A tyrosine in a surface loop, with an arginine just before it and a histidine a little beyond, marks this site on the STAS-like domain-containing protein of Phenylobacterium glaciei. Next to the loop lies a run of serines, and past those a helix rich in acidic side chains. The partner is a helical minibinder of 67 residues. All structures and binding outcomes described here are computed, and none has been checked by experiment.

Target sequence: MTLAAQMARTVTIDIAKDFSAEPFGRYAAHGPASGEVFRARLERYIRDGSHVLVDIDGVTGLSSSFLDEAFAGLVRHGVLSAADFWNVISIKSERDPSYIDDVEVYVSEAAPN

Starting binder: SPIDEFFMGLVYGVDAIQNGILDQRVAVKRSEEPSEERLAALRELDALAERLFEAIQQEEQRVKAAQ

In silico complex, binder last:
């Protein structure tokens, strides 16, 4: 893959602006702003060969279950390996860097059941 | 509807349980003495929570189909 093609395949998602200012819950049953719904959006970009930068600075109070489903769910569902996760996904969380640390734990624990 | 609200309440309850399990998993993983036995127990609780969610979804489908 050429450098230009790699740069053309990077998608930035501002969760507050592009998805929801109030993400909540794990399952689609919780509503359209849930981790399952966001994971499905990430899956489509990843299947298109995109790298994704997810900016979560526009929201507060992200739940553990949202983060686990949105990100570690990619590993559990076989979309990405744990080893490749951070090569494809980047997270911007400058207001609360601990979200990135939490996602690292969820991804590392996302072994097949 | 009251039926939708009832089942949504049960699903929110499962979410709260799952958040607690995840928060505890992070705490164990970052402790001075991470314990694989505790992590495994948390995985078992997570599996039970998943089965509970599935049961709630099946019951909702059954109730709504009977309407």
């Amino acid at each position: 893959m050429t450098l230009a093609a790699q740069m053309a395949r990077t998608v930035t998602i501002d969760i507050a602006k592009d998805f929801s200012a109030e993400p909540f819950g794990r399952y689609a049953a919780h509503g359209p702003a849930s981790g399952e719904v966001f994971r499905a959006r990430l899956e489509r970009y990843i299947r298109d060969g995109s790298h994704v930068l997810v900016d979560i600075d526009g929201v507060t109070g992200l739940s553990s279950s949202f983060l686990d489903e949105a990100f570690a769910g990619l590993v559990r569902h076989g979309v990405l390996s744990a080893a490749d996760f951070w090569n494809v996904i980047s997270i911007k969380s400058e207001r609360d860097p601990s979200y990135i640390d939490d996602v690292e734990v969820y991804v590392s624990e996302a072994a097949p059941n | 509807s009251p039926i939708d609200e009832f089942f949504m309440g049960l699903v929110y309850g499962v979410d709260a349980i799952q958040n607690g399990i995840l928060d505890q998993r992070v705490a164990v993983k970052r402790s001075e003495e991470p314990s694989e036995e505790r992590l495994a127990a948390l995985r078992e609780l997570d599996a039970l929570a998943e089965r509970l969610f599935e049961a709630i979804q099946q019951e909702e489908q059954r109730v709504k189909a009977a309407q």

The binder's first helix runs across the site, from the target's His30 and Tyr27, over Ser64 and Ser65, to Asp102 and Glu109. Its second helix adds contacts at Tyr27 and Glu109. Every change is made in the binder, and each variant is compared with the parent, the best design up to that point.

L22K replaces a leucine that rests against the target's Ser64, Ser65, Asp68 and Tyr106. The predicted consequence is greatly weakened binding. The variant finds no reliable placement on the target. Although Asp68 might seem a partner for lysine, the space probably suits a compact hydrocarbon better than a long chain whose charge needs water.

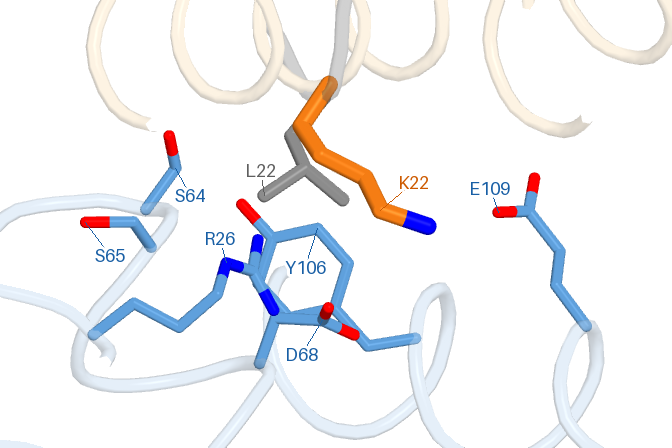
L22K near the target's Ser64, Ser65, Asp68 and Tyr106, with the old side chain gray, the new one orange and target residues blue. Only one of the repeated predictions is pictured each time, with dashes for its possible hydrogen bonds; some don't hold up in repeat predictions, and the text doesn't count them.

N19T alters an asparagine that hydrogen-bonds to the backbone of the target's Ser64 and Ser65 and to the Ser65 side chain. Taken on its own, it appears in the model to disfavor binding strongly. Threonine only grazes the serines, and new salt bridges elsewhere do not compensate. Its hydroxyl likely sits too close to the binder helix to do the amide's work.

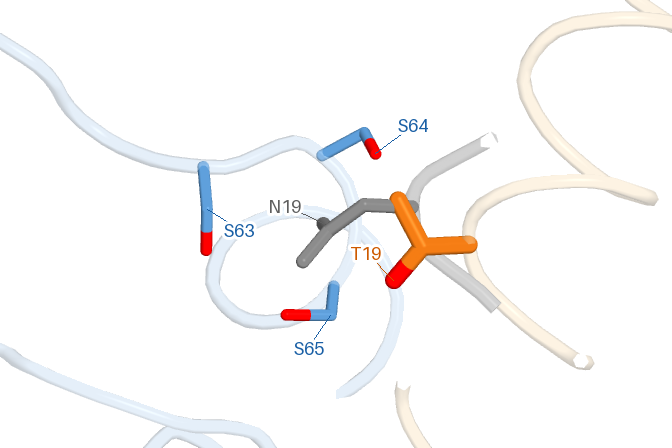
N19T beside the target's Ser63, Ser64 and Ser65.

Q57E puts a charge on a second-helix glutamine that just brushes the target's Ala29. This variant is predicted to be about the same as the parent in binding. The glutamate keeps no lasting contact, as suits a peripheral position, and the change is not retained.

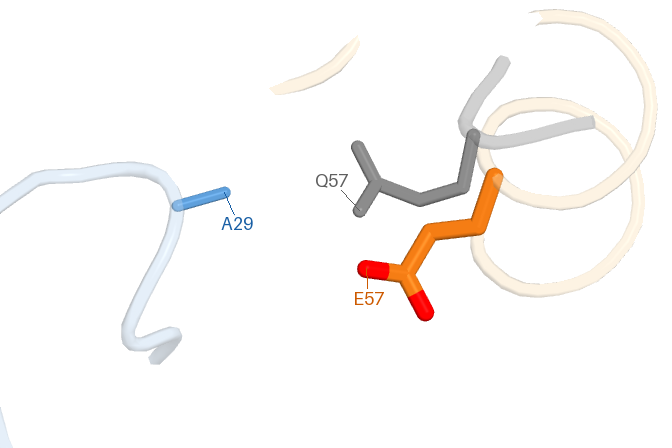
Q57E and the target's Ala29.

R30P removes an arginine that lies against the target's Asp101 and forms a salt bridge with Asp102. Modelled binding under this change is severely impaired. Proline does not engage the target, and the binder's Lys29 and Arg43 lose their salt bridges to Glu109, though its Arg25 gains one. Both the missing charge and proline's disruption of the helix may contribute.

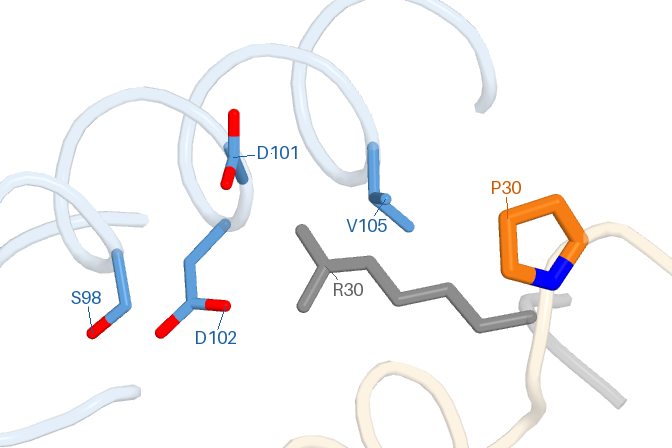
R30P with the target's Asp101, Asp102 and Val105.

D15S/L22R/E50K/F53I changes Leu22 together with Asp15, which contacts the target's His30 and hydrogen-bonds to Ser65, and Glu50 and Phe53, which meet Tyr27 faintly and firmly, respectively. The computed consequence is much weaker binding, with no dependable docking. Arginine at 22 may share lysine's difficulty, but the four effects cannot be separated.

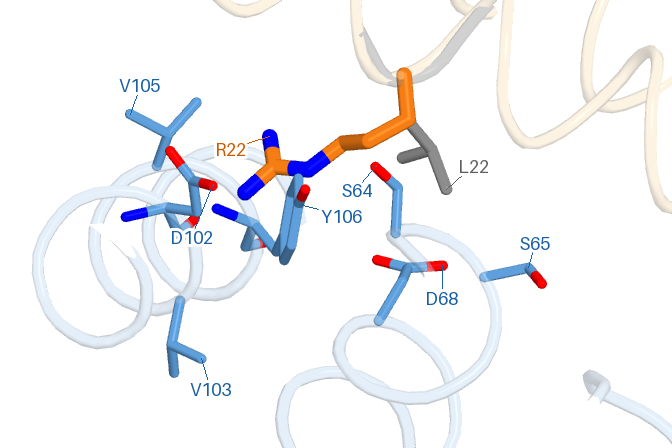
L22R, overlaid on the parent's pose, near the target's Ser64, Asp68 and Tyr106.

N19Q/R43K/F53N/Q57E combines the peripheral change at 57 with changes to Asn19 on the target's serines, Arg43 paired with Glu109, and Phe53 on Tyr27. Taken together, these are predicted to disfavor binding heavily. No trustworthy complex emerges. Since Q57E was neutral alone, suspicion falls on the longer amide, the shorter cation and the lost ring.

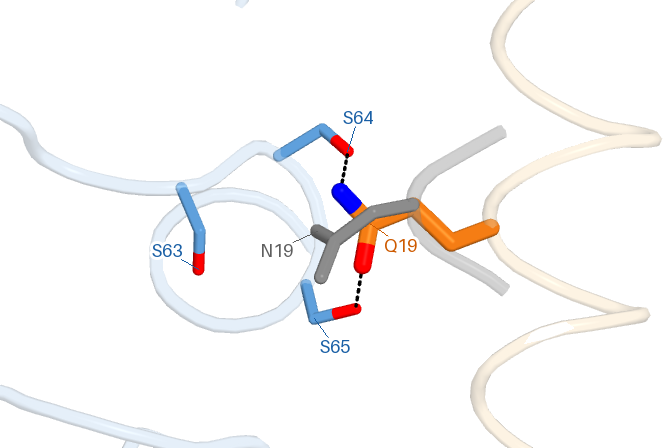
N19Q beside the target's Ser63, Ser64 and Ser65.

L22F offers an aromatic ring where leucine meets the target's serines, Asp68 and Tyr106. The variant is predicted to be a far weaker binder than the parent, and its position on the target is uncertain. Hydrophobicity is evidently not enough: with lysine also disfavored, the likely requirement is leucine's size and shape.

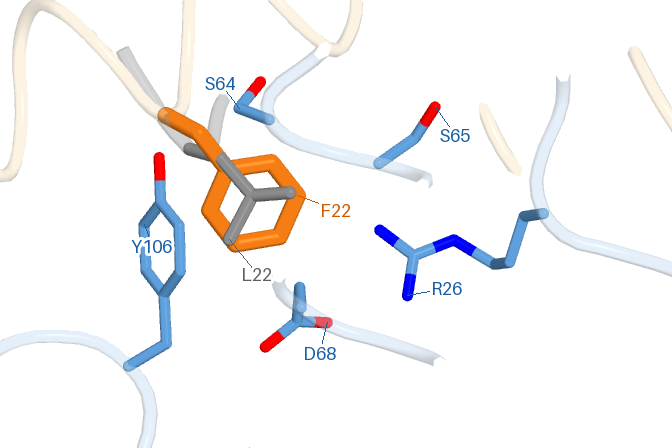
L22F among the target's Ser64, Ser65, Asp68 and Tyr106.

R25I exchanges an arginine that leans on the target's Glu109 without forming a salt bridge. Predicted binding under this change is improved, and the variant becomes the parent. Isoleucine leans on the same glutamate, while the binder's Leu22 loses its touch on Ser65. A less flexible side chain may be cheaper to hold in place, but the contacts do not explain the gain.

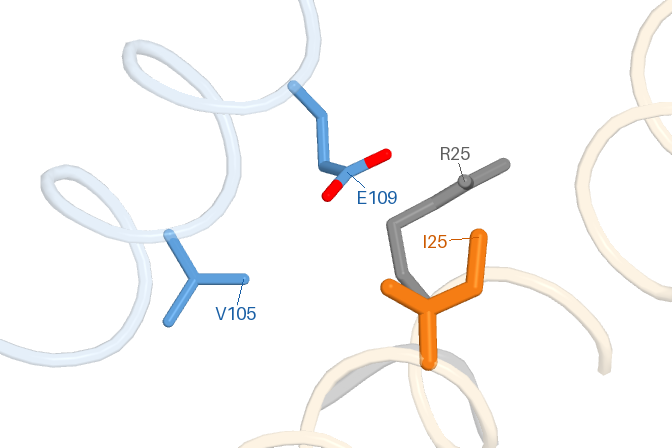
R25I next to the target's Val105 and Glu109.

D15A/Q18E/N19D/L22P rebuilds the middle of the first helix, changing Asp15, Asn19 and Leu22 along with Gln18, which hydrogen-bonds to the target's Arg26 and Tyr27. The modelled consequence is sharply weakened binding. Glu18 pairs with the target's Arg26, Asp19 bonds to the serines and Pro22 keeps leucine's neighbors, but Ala15 scarcely reaches His30, and the binder's Asp23 comes close to the like charge of Asp102. That repulsion and a proline in mid-helix are plausible costs, though neither is isolated.

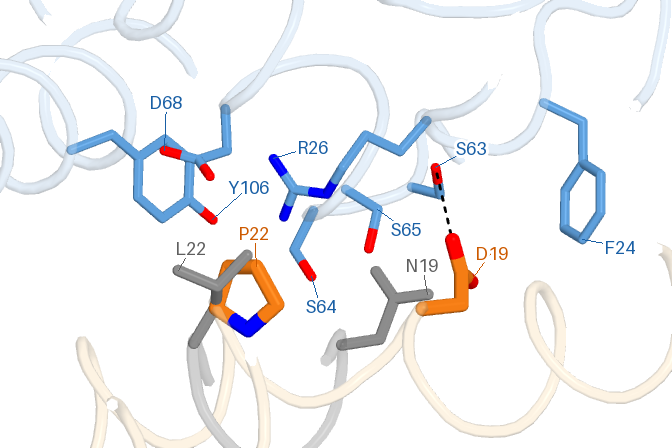
L22P and N19D with the target's Ser63, Ser64, Ser65, Asp68 and Tyr106.

M8K/L22I/K29E/F53E changes Met8, now hardly in contact with the target's Ala29, Lys29, which pairs with Glu109, and again Leu22 and Phe53. As a set, these appear in the model to disfavor binding strongly. The binder has no settled placement. An acid facing Glu109 and another facing Tyr27 are both suspect, so isoleucine at 22 cannot be judged.

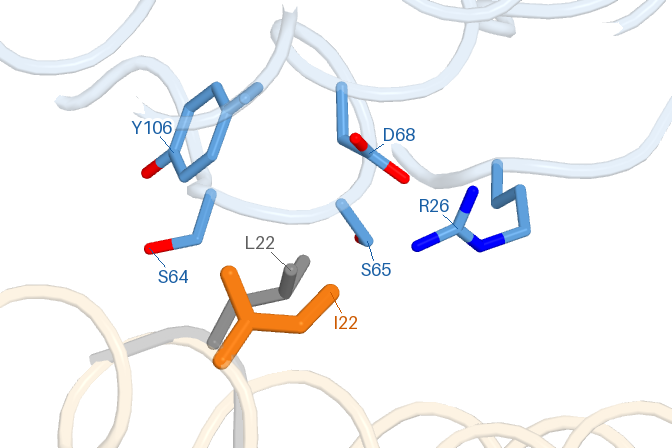
L22I, overlaid on the parent's pose, near the target's Ser64, Asp68 and Tyr106.

F53Y adds a hydroxyl to the ring that rests on the target's Tyr27. This variant is predicted to be a weaker binder than the parent. The contact with Tyr27 persists, leaving no obvious explanation; perhaps the hydroxyl gives up water without finding a partner.

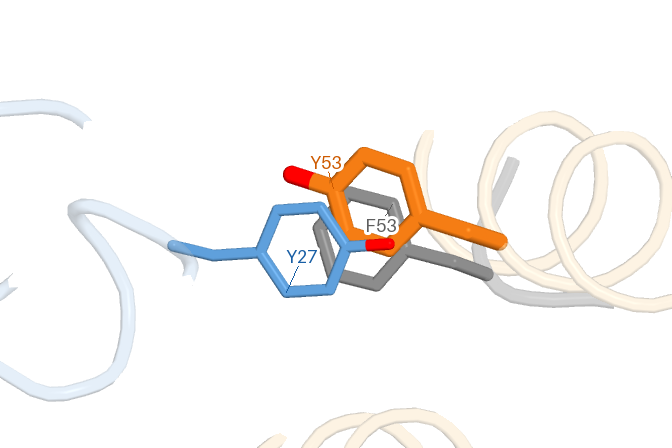
F53Y against the target's Tyr27.

N19K puts a long cation in place of the asparagine bonded to the target's Ser64 and Ser65. Computed binding is badly impaired. Lysine only skims the serines, and the binder's Gln18 no longer lies against Tyr27. Backbone NH groups near the start of a target helix generally seek hydrogen-bond acceptors, and lysine's side chain has none.

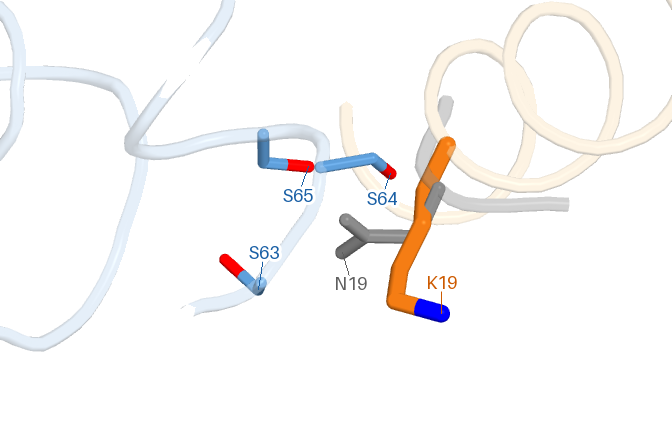
N19K beside the target's Ser63, Ser64 and Ser65.

V14N replaces a valine that makes only glancing contact with the target's Tyr27. The predicted consequence is greatly weakened binding, with no credible docked arrangement. So slight a contact does not account for this. The valine may support the binder's own fold, which a polar residue with little liking for helices could unsettle.

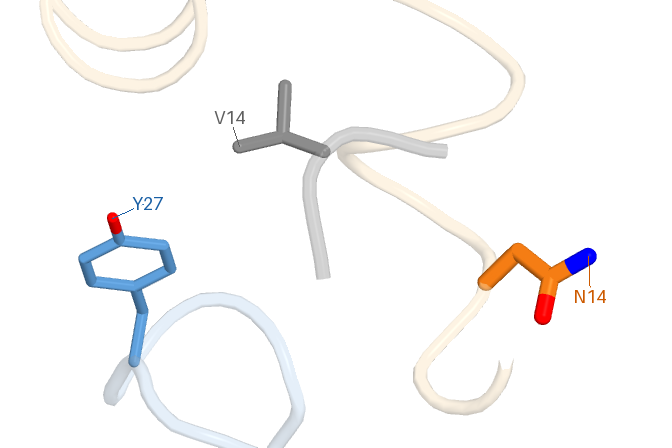
V14N, overlaid on the parent's pose, near the target's Tyr27.

I25K returns a positive charge to the position lying against the target's Glu109. Taken on its own, it appears roughly binding-neutral in the model, and isoleucine stays. Lysine adds a salt bridge to Glu109, while small contacts elsewhere come and go. An exposed ion pair may barely repay the water it displaces. The result also suggests that charge alone was not arginine's drawback here.

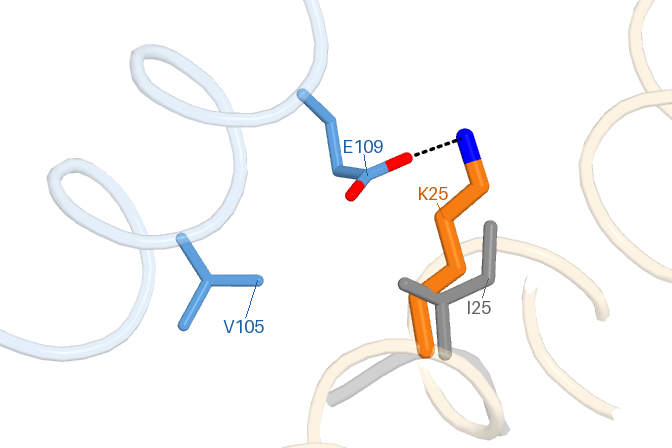
I25K next to the target's Val105 and Glu109.

M8R/D23R/A41I/F53M changes Met8 near the target's Ala29, Asp23 hydrogen-bonded to Ser64, Ala41 away from the interface, and Phe53 on Tyr27. The variant is expected to bind more weakly than the parent. Met53 reaches both Tyr27 and His30, but Arg8 and Ile41 hold no contact and Arg23 loses the bond to Ser64. The binder's Tyr12 and Asp15 also slip off His30. These losses may outweigh the gains, with no single change clearly responsible.

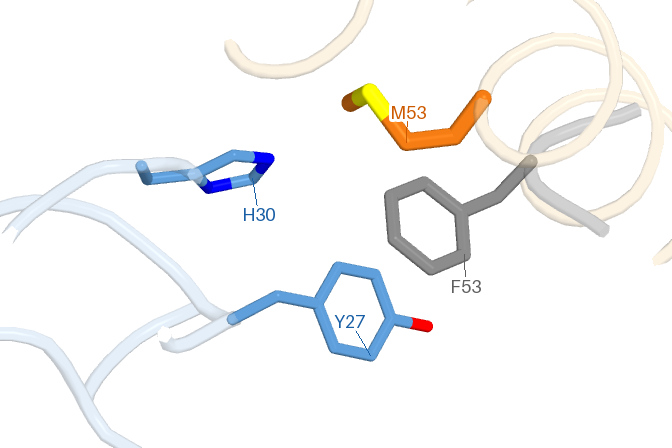
F53M with the target's Tyr27 and His30.

M8R/V11I/D15E/N19D changes four residues along one face of the first helix: Met8 near the target's Ala29, Val11 on His30, Asp15 between His30 and Ser65, and Asn19 on the serines. Predicted binding is greatly improved, and all four pass into the new parent. Arg8 rests on His30, and Ile11 spans Tyr27, Ala29 and His30. Glu15 lies along Gly25, Arg26, Tyr27 and His30, hydrogen-bonding to the backbone of Arg26 and Tyr27 and to the histidine. Asp19 bonds to the backbone and side chain of Ser65.

Glutamate's extra methylene seems to carry its carboxylate into the loop, while aspartate keeps a short acceptor at the serines. The credit remains shared, however, and M8R and N19D have each appeared in a less favorable combination.

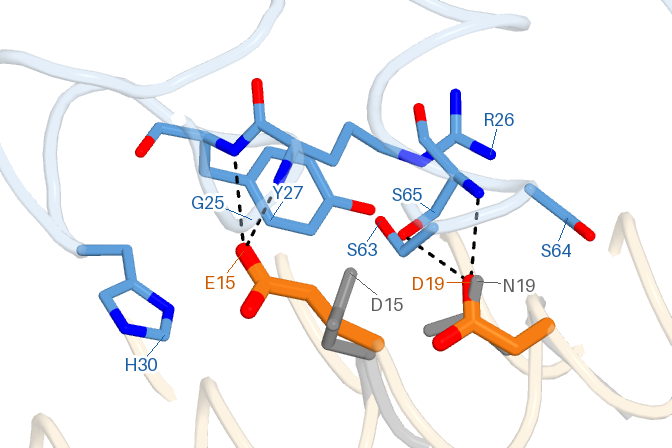
D15E and N19D with the target's Gly25, Arg26, Tyr27, His30 and Ser65.

Y12F/E15D/D19S/I25P changes Tyr12 on the target's His30, Glu15 in the loop, Asp19 on Ser65 and Ile25 against Glu109. Together these are predicted to disfavor binding heavily. The complex can no longer be modelled with assurance. Shortening two hydrogen-bonding side chains and putting proline in the helix could each do harm.

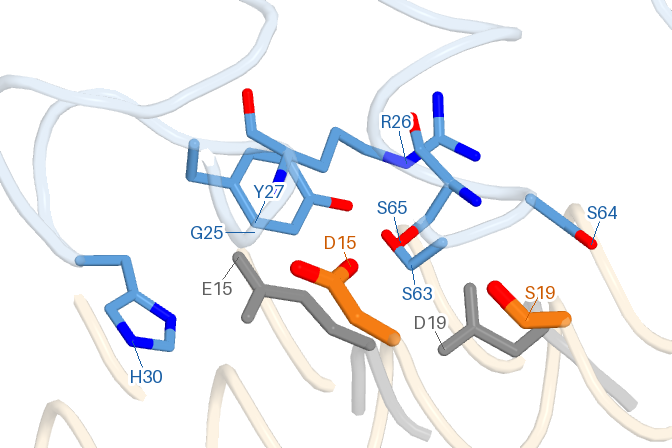
E15D and D19S, overlaid on the parent's pose, near the target's Arg26, Tyr27, His30 and Ser65.

F53V shrinks the residue that now touches both Tyr27 and Ala29 of the target. This variant is computed to be a weaker binder than the parent. Valine retains only Tyr27, and the binder's Ile11, Glu15 and Gln18 each lose a contact in that region. With tyrosine also disfavored, the position seems to prefer a broad, wholly nonpolar side chain.

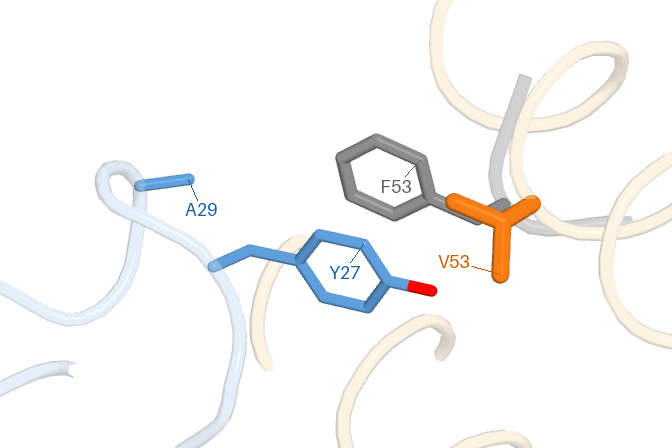
F53V with the target's Tyr27 and Ala29.

E15A removes the carboxylate bonded to the target's loop backbone and His30. Modelled binding under this change is severely impaired. Alanine merely brushes the target's Phe24. The binder's Ile11 leaves Tyr27 and Ala29, and its Tyr12 leaves His30, losses that a new salt bridge from its Glu50 to the target's Arg26 does not offset. Glu15 thus appears to anchor its neighbors as well as itself.

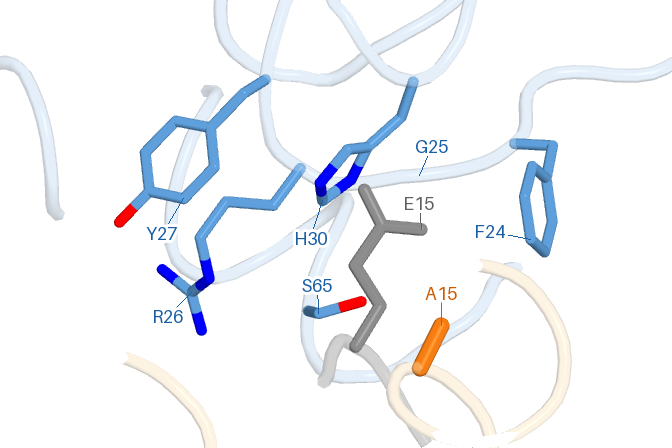
E15A among the target's Phe24, Gly25, Arg26, Tyr27 and His30.

The best design overall is the starting binder with M8R/V11I/D15E/N19D/R25I. Its interface is modelled with confidence, and it is predicted to bind far better than the start.

Final binder: SPIDEFFRGLIYGVEAIQDGILDQIVAVKRSEEPSEERLAALRELDALAERLFEAIQQEEQRVKAAQ

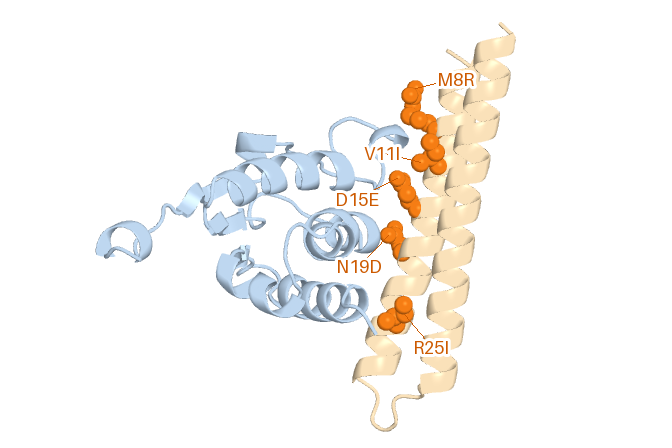
The whole final complex, with the target pale blue, the binder pale orange and side chains that differ from the start as orange spheres.

The predictions favor an unbroken helix whose middle fits this target closely. Binder position 15 is best served by glutamate, which reaches the backbone of the target's Arg26 and Tyr27 and also His30. Position 19 calls for a short acceptor, aspartate or asparagine, at the serines, and position 22 for leucine against Asp68 and Tyr106. Around the target's Tyr27, the favored arrangement has phenylalanine at 53 and valine at 14, accompanied by isoleucine at 11 and glutamine at 18, neither tested alone. At the acidic end, arginine at 30 pairs with the target's Asp102, cations at 29 and 43 face Glu109, and position 25 accepts isoleucine or lysine.

The predictions argue against lysine or phenylalanine at 22, threonine or lysine at 19, alanine at 15, asparagine at 14, and tyrosine or valine at 53. Every variant with proline placed in the first helix is also predicted to bind poorly. Added salt bridges offer little in these models when the close fit to the loop and the serines is lost.